Researcher: The target is a DUF2442 domain-containing protein from bacteria, perhaps only one domain of it. Its sequence is: MLLSISKIDNLGAGKYLLTFNNGKSGTVDCTVLGNEEPAGVFNVLKQADFASKASLEHGTLTWPGELDVAPEYLYFLAFKAESDLQETFMAWGYRK
The binder is a nanobody, a single antibody domain of 126 residues. The starting sequence is: QVQLVESGGGLVQAGGSLRLSCAVSGRTFSVEAAGWFRQAPGKEREFVATIKWSGGSTLYADSVKGRFTISRDTAKNMVFLQMNSLKIEDTALYYCAVIHKILRVRGGLESQYLYWGQGTQVTVSS

Computed backbone of the complex, before any changes:
Amino acid sequence: MLLSISKIDNLGAGKYLLTFNNGKSGTVDCTVLGNEEPAGVFNVLKQADFASKASLEHGTLTWPGELDVAPEYLYFLAFKAESDLQETFMAWGYRK
Amino acid sequence: QVQLVESGGGLVQAGGSLRLSCAVSGRTFSVEAAGWFRQAPGKEREFVATIKWSGGSTLYADSVKGRFTISRDTAKNMVFLQMNSLKIEDTALYYCAVIHKILRVRGGLESQYLYWGQGTQVTVSS
């Protein structure tokens, strides 16, 4: 099953409660996405007011300027501490 | 996070061949596809070729089909452009670029490439 986001709840300050198509829900702080990438178009995500402007498009969070994030990475951010998911995150390459 | 360094450019006679290399380093799991673009002096940068990191499917600009071959070595994190039957109009600064797997820009072909190298010069003489 291809992972996608089925519902978003905007919590403000760049934070979202995300519900995925597998039924799991978790909170993500999207301002951290600006810290994971180089300078350029994604630096604006560091700004909480811009990060709060996402909408649900094509099964994931999408921001003005046609910027989006792979739903698998948002899933990783939401659930990265869960012990039963660590093999999945290693297989996705997100965990060292 | 992903860094690209091109090499292999130089001066070559028309009809000759040259092989460009691009070393991809950093968070290489973030690479969806790698490609080559080129920019001649006074002209807009144009697409040359792209290859998907997984599966290796390719796409070429019409102007280079049959003459250029893109390839990659995922074990060594390298992207290559074999350029054969070079023409004077192939003279340009050649850039390696990658599409980011995680952070994406929807839109035109060039805007999807998030990371860019500094370029390597190819000069084709008569």
């Amino acid at each position: 099953m291809l992972l996608s986001i089925s519902k978003i709840d905007n919590l403000g300050a760049g934070k979202y409660l995300l519900t995925f198509n597998n039924g799991k829900s978790g909170t993500v702080d999207c301002t951290v996405l600006g810290n994971e990438e180089p300078a350029g178009v994604f630096n604006v995500l560091k700004q909480a007011d811009f990060a709060s402007k996402a909408s649900l498009e094509h099964g994931t969070l999408t921001w003005p300027g046609e910027l989006d994030v792979a739903p698998e990475y948002l899933y990783f951010l939401a659930f990265k501490a869960e012990s039963d998911l660590q093999e999945t995150f290693m297989a996705w390459g997100y965990r060292k | 996070q992903v860094q690209l360094v091109e090499s292999g450019g130089g001066l070559v006679q028309a009809g000759g061949s040259l092989r460009l290399s691009c070393a991809v380093s950093g968070r290489t799991f973030s690479v969806e596809a790698a490609g080559w673009f080129r920019q001649a002096p006074g002209k807009e940068r144009e697409f040359v070729a792209t290859i998907k990191w997984s599966g290796g499917s390719t796409l070429y600009a019409d102007s280079v089909k049959g003459r250029f071959t893109i390839s990659r070595d995922t074990a060594k994190n390298m992207v290559f452009l074999q350029m054969n039957s070079l023409k004077i109009e192939d003279t340009a600064l050649y850039y390696c670029a990658v599409i980011h797997k995680i952070l994406r820009v929807r839109g035109g072909l060039e805007s999807q490439y998030l990371y860019w190298g500094q370029g390597t010069q190819v000069t084709v003489s008569s």
Residues are numbered sequentially along each chain as shown. What does the site look like?

Modeller: First, a caution: the structures are predicted and the rankings are computed from them, so nothing here is a laboratory measurement. The modelled site on the target is rich in acids, with E36, E37, E57, E66 and D68, and it also offers greasy or aromatic surface at F42, L67, V69, Y73 and Y94. The binder reaches it mostly with CDR3, its long third binding loop. There, R104 and R106 both form salt bridges with the target's D68, and the backbones of I102, R104 and R106 hydrogen-bond to the backbones of A70, D68 and E66. L103, V105 and L114 rest against F42. From CDR1, the first loop, R27 pairs with E36 and F29 touches G93 and Y94. This starting design is the first template.

Researcher: Start in the middle of CDR3, with R104L. What happens when that arginine becomes leucine?

Modeller: The R104L design ranks worse, so the template stays. R104 gives the template a salt bridge to the target's D68 as well as a backbone hydrogen bond. The model finds no reliable placement for L104, so its contacts can't be read. A likely reason for the drop is that leucine has no charge to offer an acid.

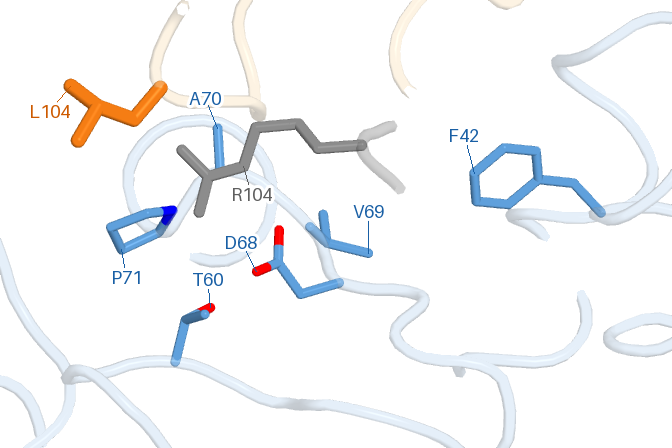
R104L in close-up, laid onto the template's pose, with the old side chain gray, the new one orange and target residues including D68, V69 and A70 blue. The close-ups each come from a single predicted structure, whose polar contacts are dashed; the discussion ignores those that don't recur across predictions.

Researcher: Two residues along is R106, which also faces acids. What does R106W do?

Modeller: It ranks far worse, and the template is unchanged. R106 lies against the target's H58 and forms a salt bridge with D68, while its backbone bonds to E66. Tryptophan is large and uncharged, so the lost charge probably matters here too. W106 has no dependable modelled position, which leaves its own contacts unknown.

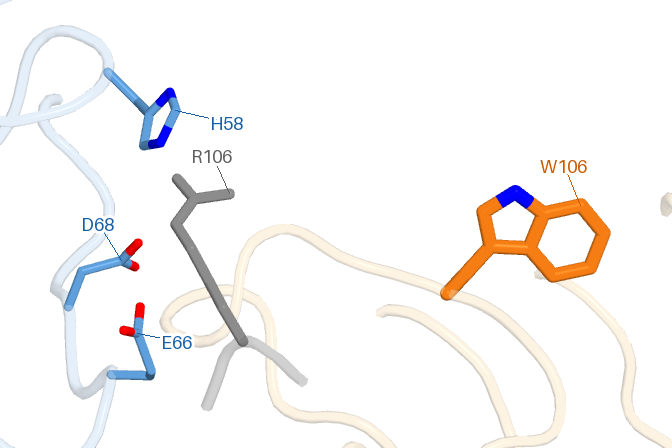
R106W laid onto the template's pose, near the target's H58, E66 and D68.

Researcher: And I102Y, at the CDR3 position beside Y73 and Y94?

Modeller: This design ranks better and becomes the template. I102 already touches both target tyrosines and bonds through its backbone to A70. Y102 keeps all of that and adds a hydrogen bond to Y73, which may be what helps, since isoleucine's side chain can't form one. Elsewhere, V105 loses its contact with F42 but still touches L67.

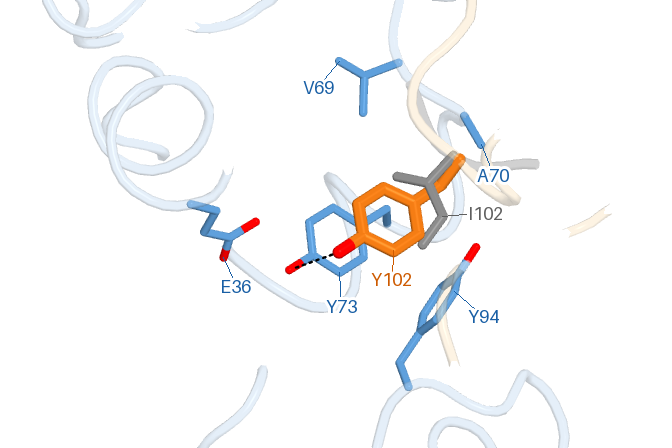
I102Y beside the target's E36, A70, Y73 and Y94.

Researcher: Next is a pair, R27E/R106Q, one substitution in CDR1 and one in CDR3.

Modeller: The pair ranks far worse, so the I102Y design remains the template. In that template R27 only grazes E36, E37 and Y73, whereas R106 still has its salt bridge to D68. R27E puts a negative charge near acids, and R106Q removes a positive one. Both changes plausibly hurt, but the pair can't show how much each contributes. Neither new residue is placed with confidence.

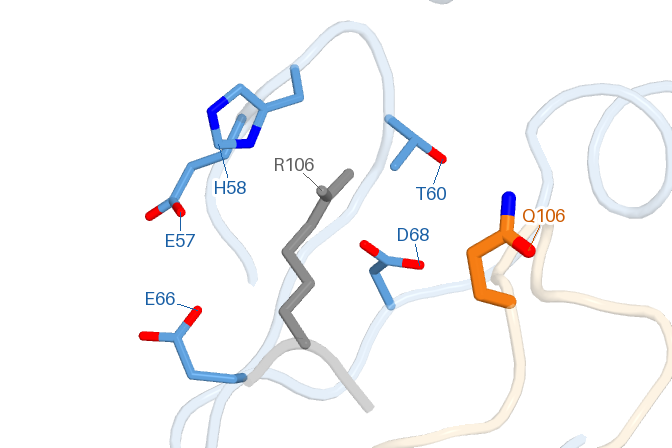
The R106Q half of the pair, laid onto the template's pose near the target's H58, E66 and D68.

Researcher: What about V105F, which puts a bigger greasy side chain between the two arginines?

Modeller: It ranks far worse, and the template holds. V105 touches the target's L67, a match of two nonpolar side chains. Phenylalanine is nonpolar as well, so greasiness alone doesn't explain the result. Its extra bulk may not be tolerated, though the model gives F105 no clear position that would confirm this.

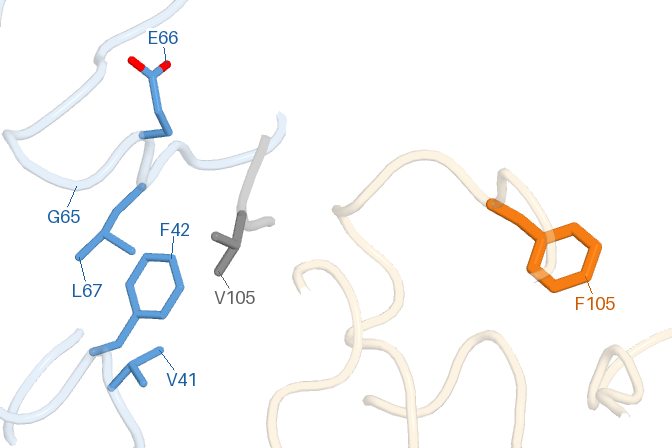
V105F laid onto the template's pose, with the target's F42, E66 and L67 nearby.

Researcher: Now both arginines change at once, as R104K/R106T. Lysine at least keeps a positive charge.

Modeller: Even so, this design ranks far worse and the template stays. Both arginines form salt bridges with D68 in the template. K104 could still attract that acid, but T106 is uncharged, so the loss at 106 is one likely contributor. Whether lysine alone would do at 104 remains open, because neither residue has a trustworthy placement.

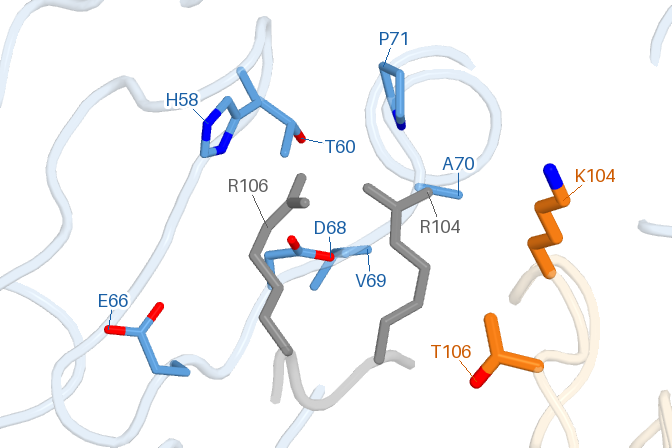
R104K/R106T laid onto the template's pose, with the target's H58, E66, D68 and A70.

Researcher: Then R104M, which is long and flexible but uncharged?

Modeller: R104M ranks far worse, and the template is kept. The arginine it replaces touches D68 and A70 and has its salt bridge with D68. Methionine has length but no charge, so it probably fails to satisfy the acid, as was inferred for leucine. Its actual contacts can't be read from the model.

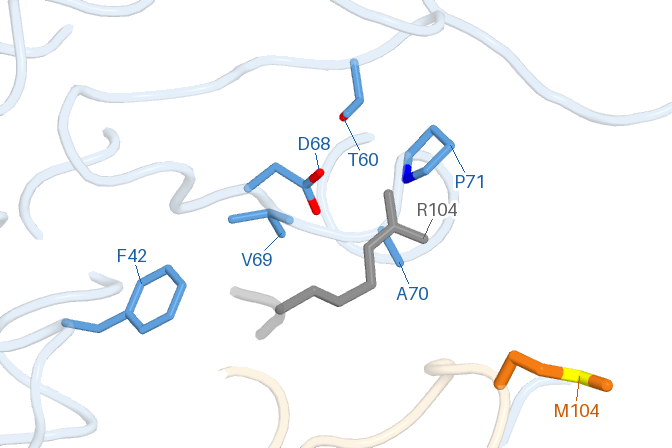
R104M laid onto the template's pose, close to the target's D68, V69 and A70.

Researcher: Q112R is further along CDR3, where the residue has no steady contact with the target. Does it matter?

Modeller: It does: the design ranks better and becomes the template. The contacts don't explain why, since neither Q112 nor R112 holds on to any target residue. An added positive charge might suit an acidic site from a distance, but that is only a guess.

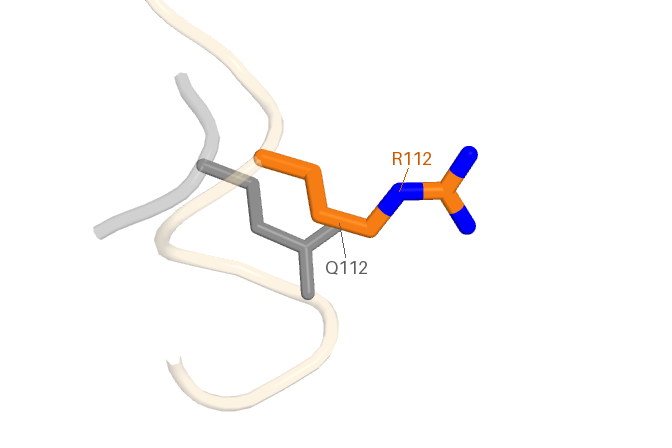
Q112R in CDR3, with no target residue close enough to be drawn.

Researcher: Next comes L103R/R106I. One substitution adds an arginine and the other removes one.

Modeller: The design ranks far worse, leaving the Q112R design as the template. L103 sits against the target's E37 and F42, and R106 hydrogen-bonds to H58. The exchange puts a charge where leucine met greasy F42 and a greasy side chain where arginine faced polar surface. That mismatch may explain the drop, but the two effects can't be separated, and neither residue is confidently placed.

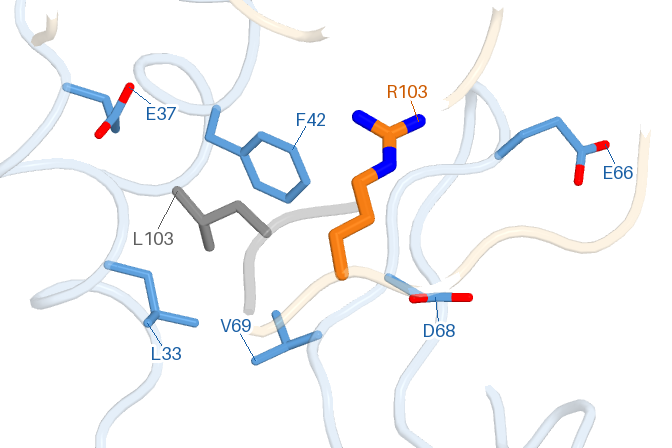
The L103R half of the pair, laid onto the template's pose near the target's E37, F42 and D68.

Researcher: Another pair is G55D/Y102W. G55 is in CDR2, the second loop, and touches nothing steadily, while Y102 has been carried forward.

Modeller: This pair ranks better and becomes the template. W102 gives up the hydrogen bond to Y73 but keeps one to E36, the backbone bond to A70 and the contacts with Y73 and Y94. Around it, F29 now also reaches R95 and K96, and K101's side chain bonds to the backbone of G93. V105 loses L67, and Y115 loses E37. Tryptophan's broad aromatic surface suits the two tyrosines, but D55 has no steady contact and its share of the gain is unknown.

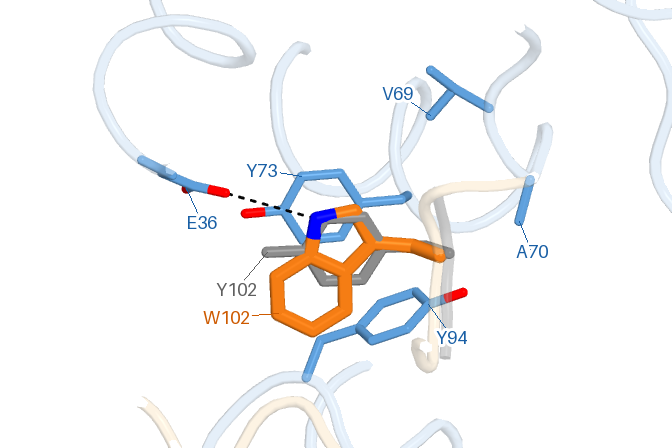
The Y102W half of the pair, beside the target's E36, A70, Y73 and Y94.

Researcher: E32L is in CDR1, at a residue without steady target contact. What changes?

Modeller: It ranks worse, and the template stays. L32 touches the target no more than E32 did. Elsewhere, Q1 at the start of the chain loses its backbone bond to E36 and its contact with P38, and F29 lets go of R95. H100 gains a hydrogen bond to E37, and V105 regains L67. Those losses may contribute, but nothing at position 32 itself explains the result.

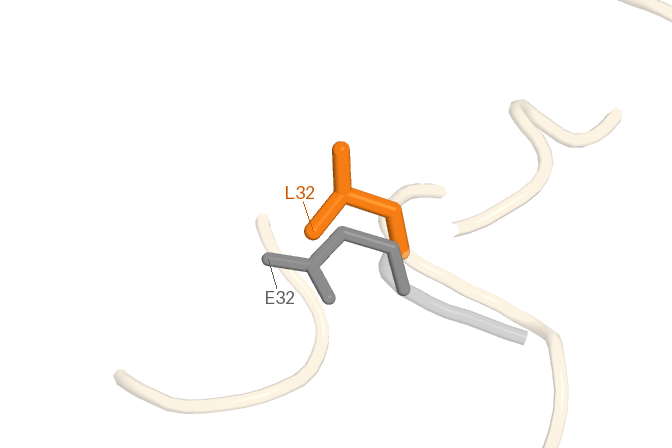
E32L in CDR1, with no target residue near enough to be drawn.

Researcher: F29I/L114V trims two greasy side chains, one in CDR1 and one in CDR3.

Modeller: The design ranks far worse, so the template is unchanged. F29 spans G93, Y94, R95 and K96, but I29 keeps only G93. L114 rests on F42, while V114 merely grazes F42 and G40. V105 and Y115 pick up contacts, yet Q1 loses A39 and K101 loses its bond to G93. The smaller side chains probably cover less of the target, though the pair doesn't show which one matters more.

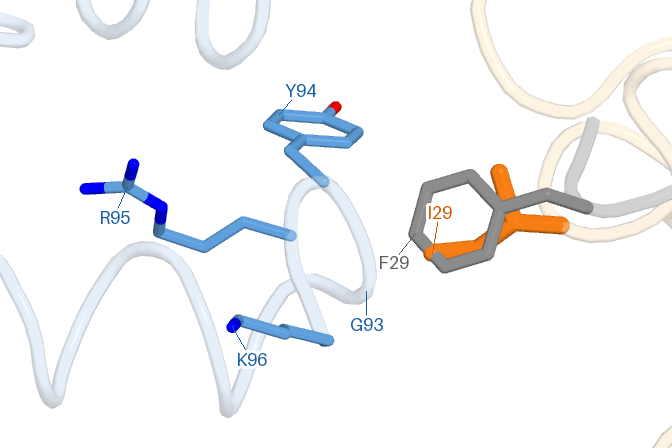
The F29I half of the pair, near the target's G93, Y94, R95 and K96.

Researcher: What about K101R/R104F, two neighbours of position 102 in CDR3?

Modeller: It ranks far worse, and the template remains. K101's side chain bonds to the backbone of G93, and R104 has its salt bridge with D68. K101R keeps the positive charge, while R104F removes one that faces an acid, so the second change is the easier one to blame. That is still an inference, as the two are not tested apart and neither is reliably placed.

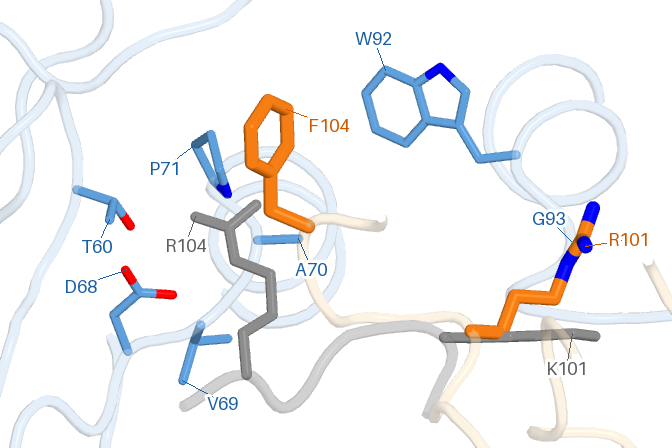
K101R/R104F laid onto the template's pose, with the target's D68, A70 and G93.

Researcher: R106G removes that side chain altogether. How does it do?

Modeller: R106G ranks worse, and the template stays. In this template R106 forms salt bridges with E57, E66 and D68 and a hydrogen bond to H58. G106 keeps only the backbone bond to E66. K101 also loses G93, while V105 gains L67. The drop fits the loss of a charged side chain among three acids, and it shows that the backbone bond alone isn't enough in the prediction.

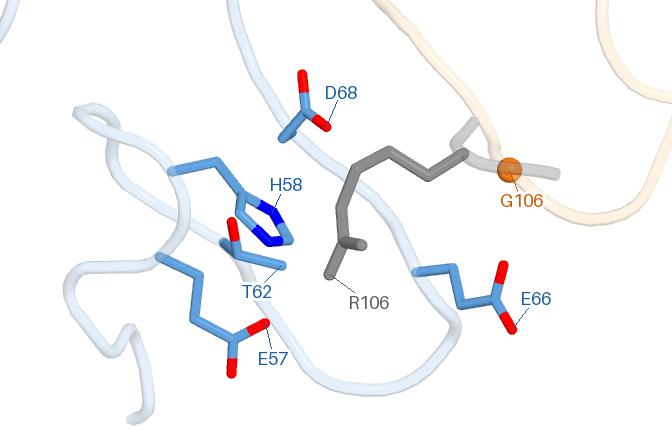
R106G among the target's E57, H58, E66 and D68.

Researcher: And W102V, which swaps the large aromatic residue for a small greasy one?

Modeller: It ranks far worse, so the template holds. W102 bonds to E36 and lies against Y73 and Y94. Valine is much smaller, with no ring and no hydrogen-bonding group in its side chain, which probably costs it both kinds of contact. The model doesn't place V102 well enough to check.

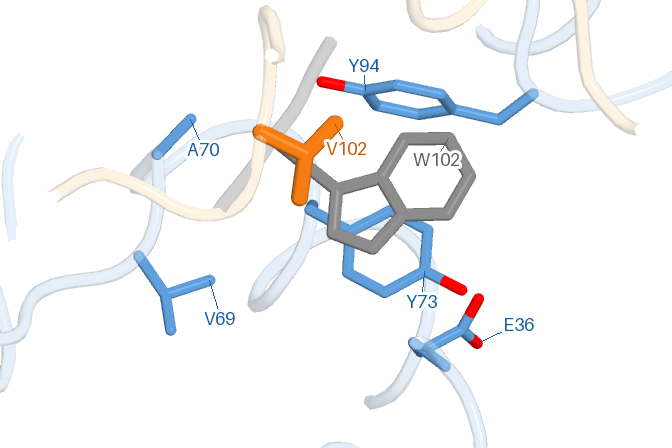
W102V beside the target's E36, A70, Y73 and Y94.

Researcher: R27A takes the charge away from CDR1 without reversing it. What follows?

Modeller: R27A ranks worse, and the template is kept. R27 only grazes E36 here, and A27 has no steady contact, while Y115 gains E37. The contacts explain little. Losing a positive charge near acids may play a part.

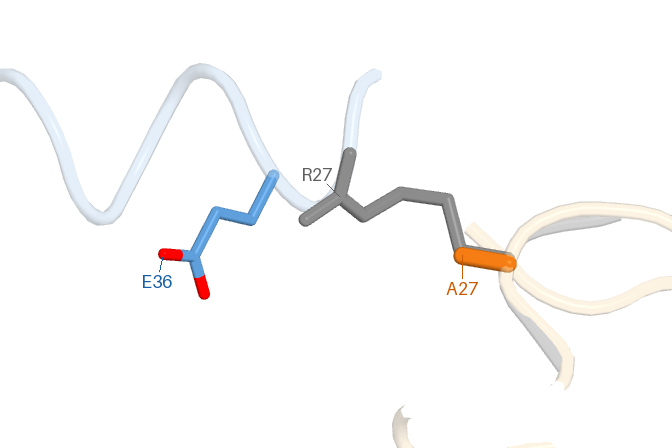
R27A in CDR1, near the target's E36.

Researcher: I99A/W102Y brings tyrosine back at 102 and trims I99, which has no steady contact.

Modeller: This one ranks far worse, and the template stands. Y102 regains the hydrogen bond to Y73 and keeps those to E36 and A70, so the local contacts look sound. Elsewhere, Q1 loses E36 and A39, and F29 loses Y94. Neither substitution can be blamed alone, and the contacts at 102 don't account for so large a drop.

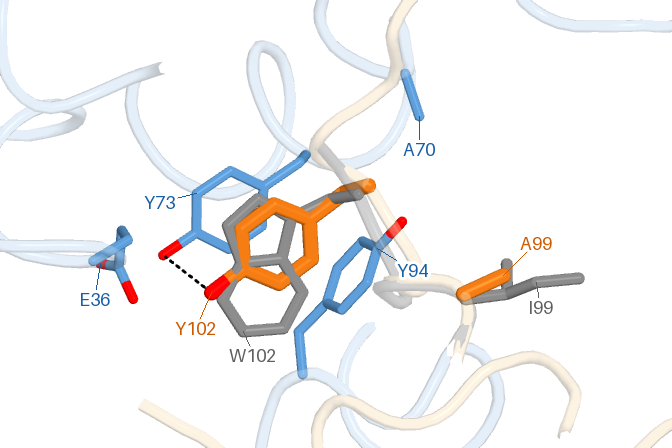
I99A/W102Y near the target's E36, A70, Y73 and Y94.

Researcher: Which design is the overall best, then?

Modeller: It is the G55D/Y102W design, which also carries Q112R. Relative to the start it has I102W, G55D and Q112R, and it ranks far better, with moderate confidence in its predicted interface. Its sequence is: QVQLVESGGGLVQAGGSLRLSCAVSGRTFSVEAAGWFRQAPGKEREFVATIKWSDGSTLYADSVKGRFTISRDTAKNMVFLQMNSLKIEDTALYYCAVIHKWLRVRGGLESRYLYWGQGTQVTVSS

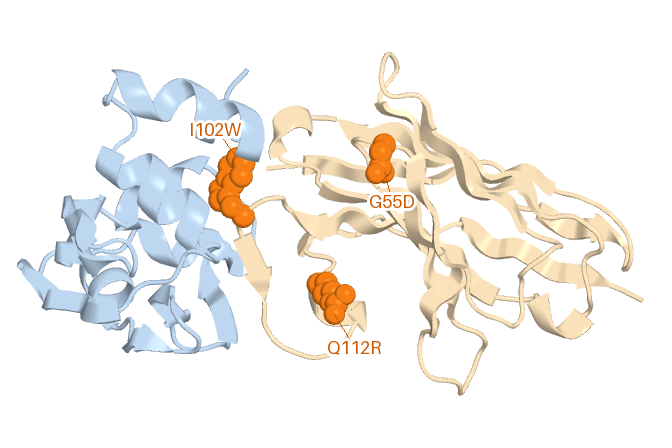
The whole complex, with the target pale blue, the binder pale orange and the side chains at positions 55, 102 and 112 as orange spheres.

Researcher: What does this target want from a binder?

Modeller: The predictions favor positive charge facing its acids. At 106, arginine meets E57, E66 and D68, and every replacement tried ranks worse, including W and G on their own. At 104, arginine pairs with D68, and uncharged L and M each rank worse; lysine remains unresolved because it came with R106T.

Position 102 favors a large aromatic side chain that can also hydrogen-bond, set against E36, Y73 and Y94. Tyrosine improves on isoleucine, and valine falls far behind tryptophan. Tryptophan's edge over tyrosine is less certain, since other substitutions came with both comparisons.

Greasy side chains seem to suit 103 and 114, next to F42, and a broad aromatic one seems to suit 29, by G93 to K96, but those positions changed only in pairs. At 105, valine is favored over bulkier phenylalanine. In CDR1, keeping R27 and E32 is favored, although contacts explain neither well. Q112R helps for reasons the model doesn't show, and G55D is unproven by itself.

The things to avoid, then, are losing the charge at 104 or 106, shrinking 102 to valine, and adding bulk at 105. Whether any of these designs truly binds is unknown.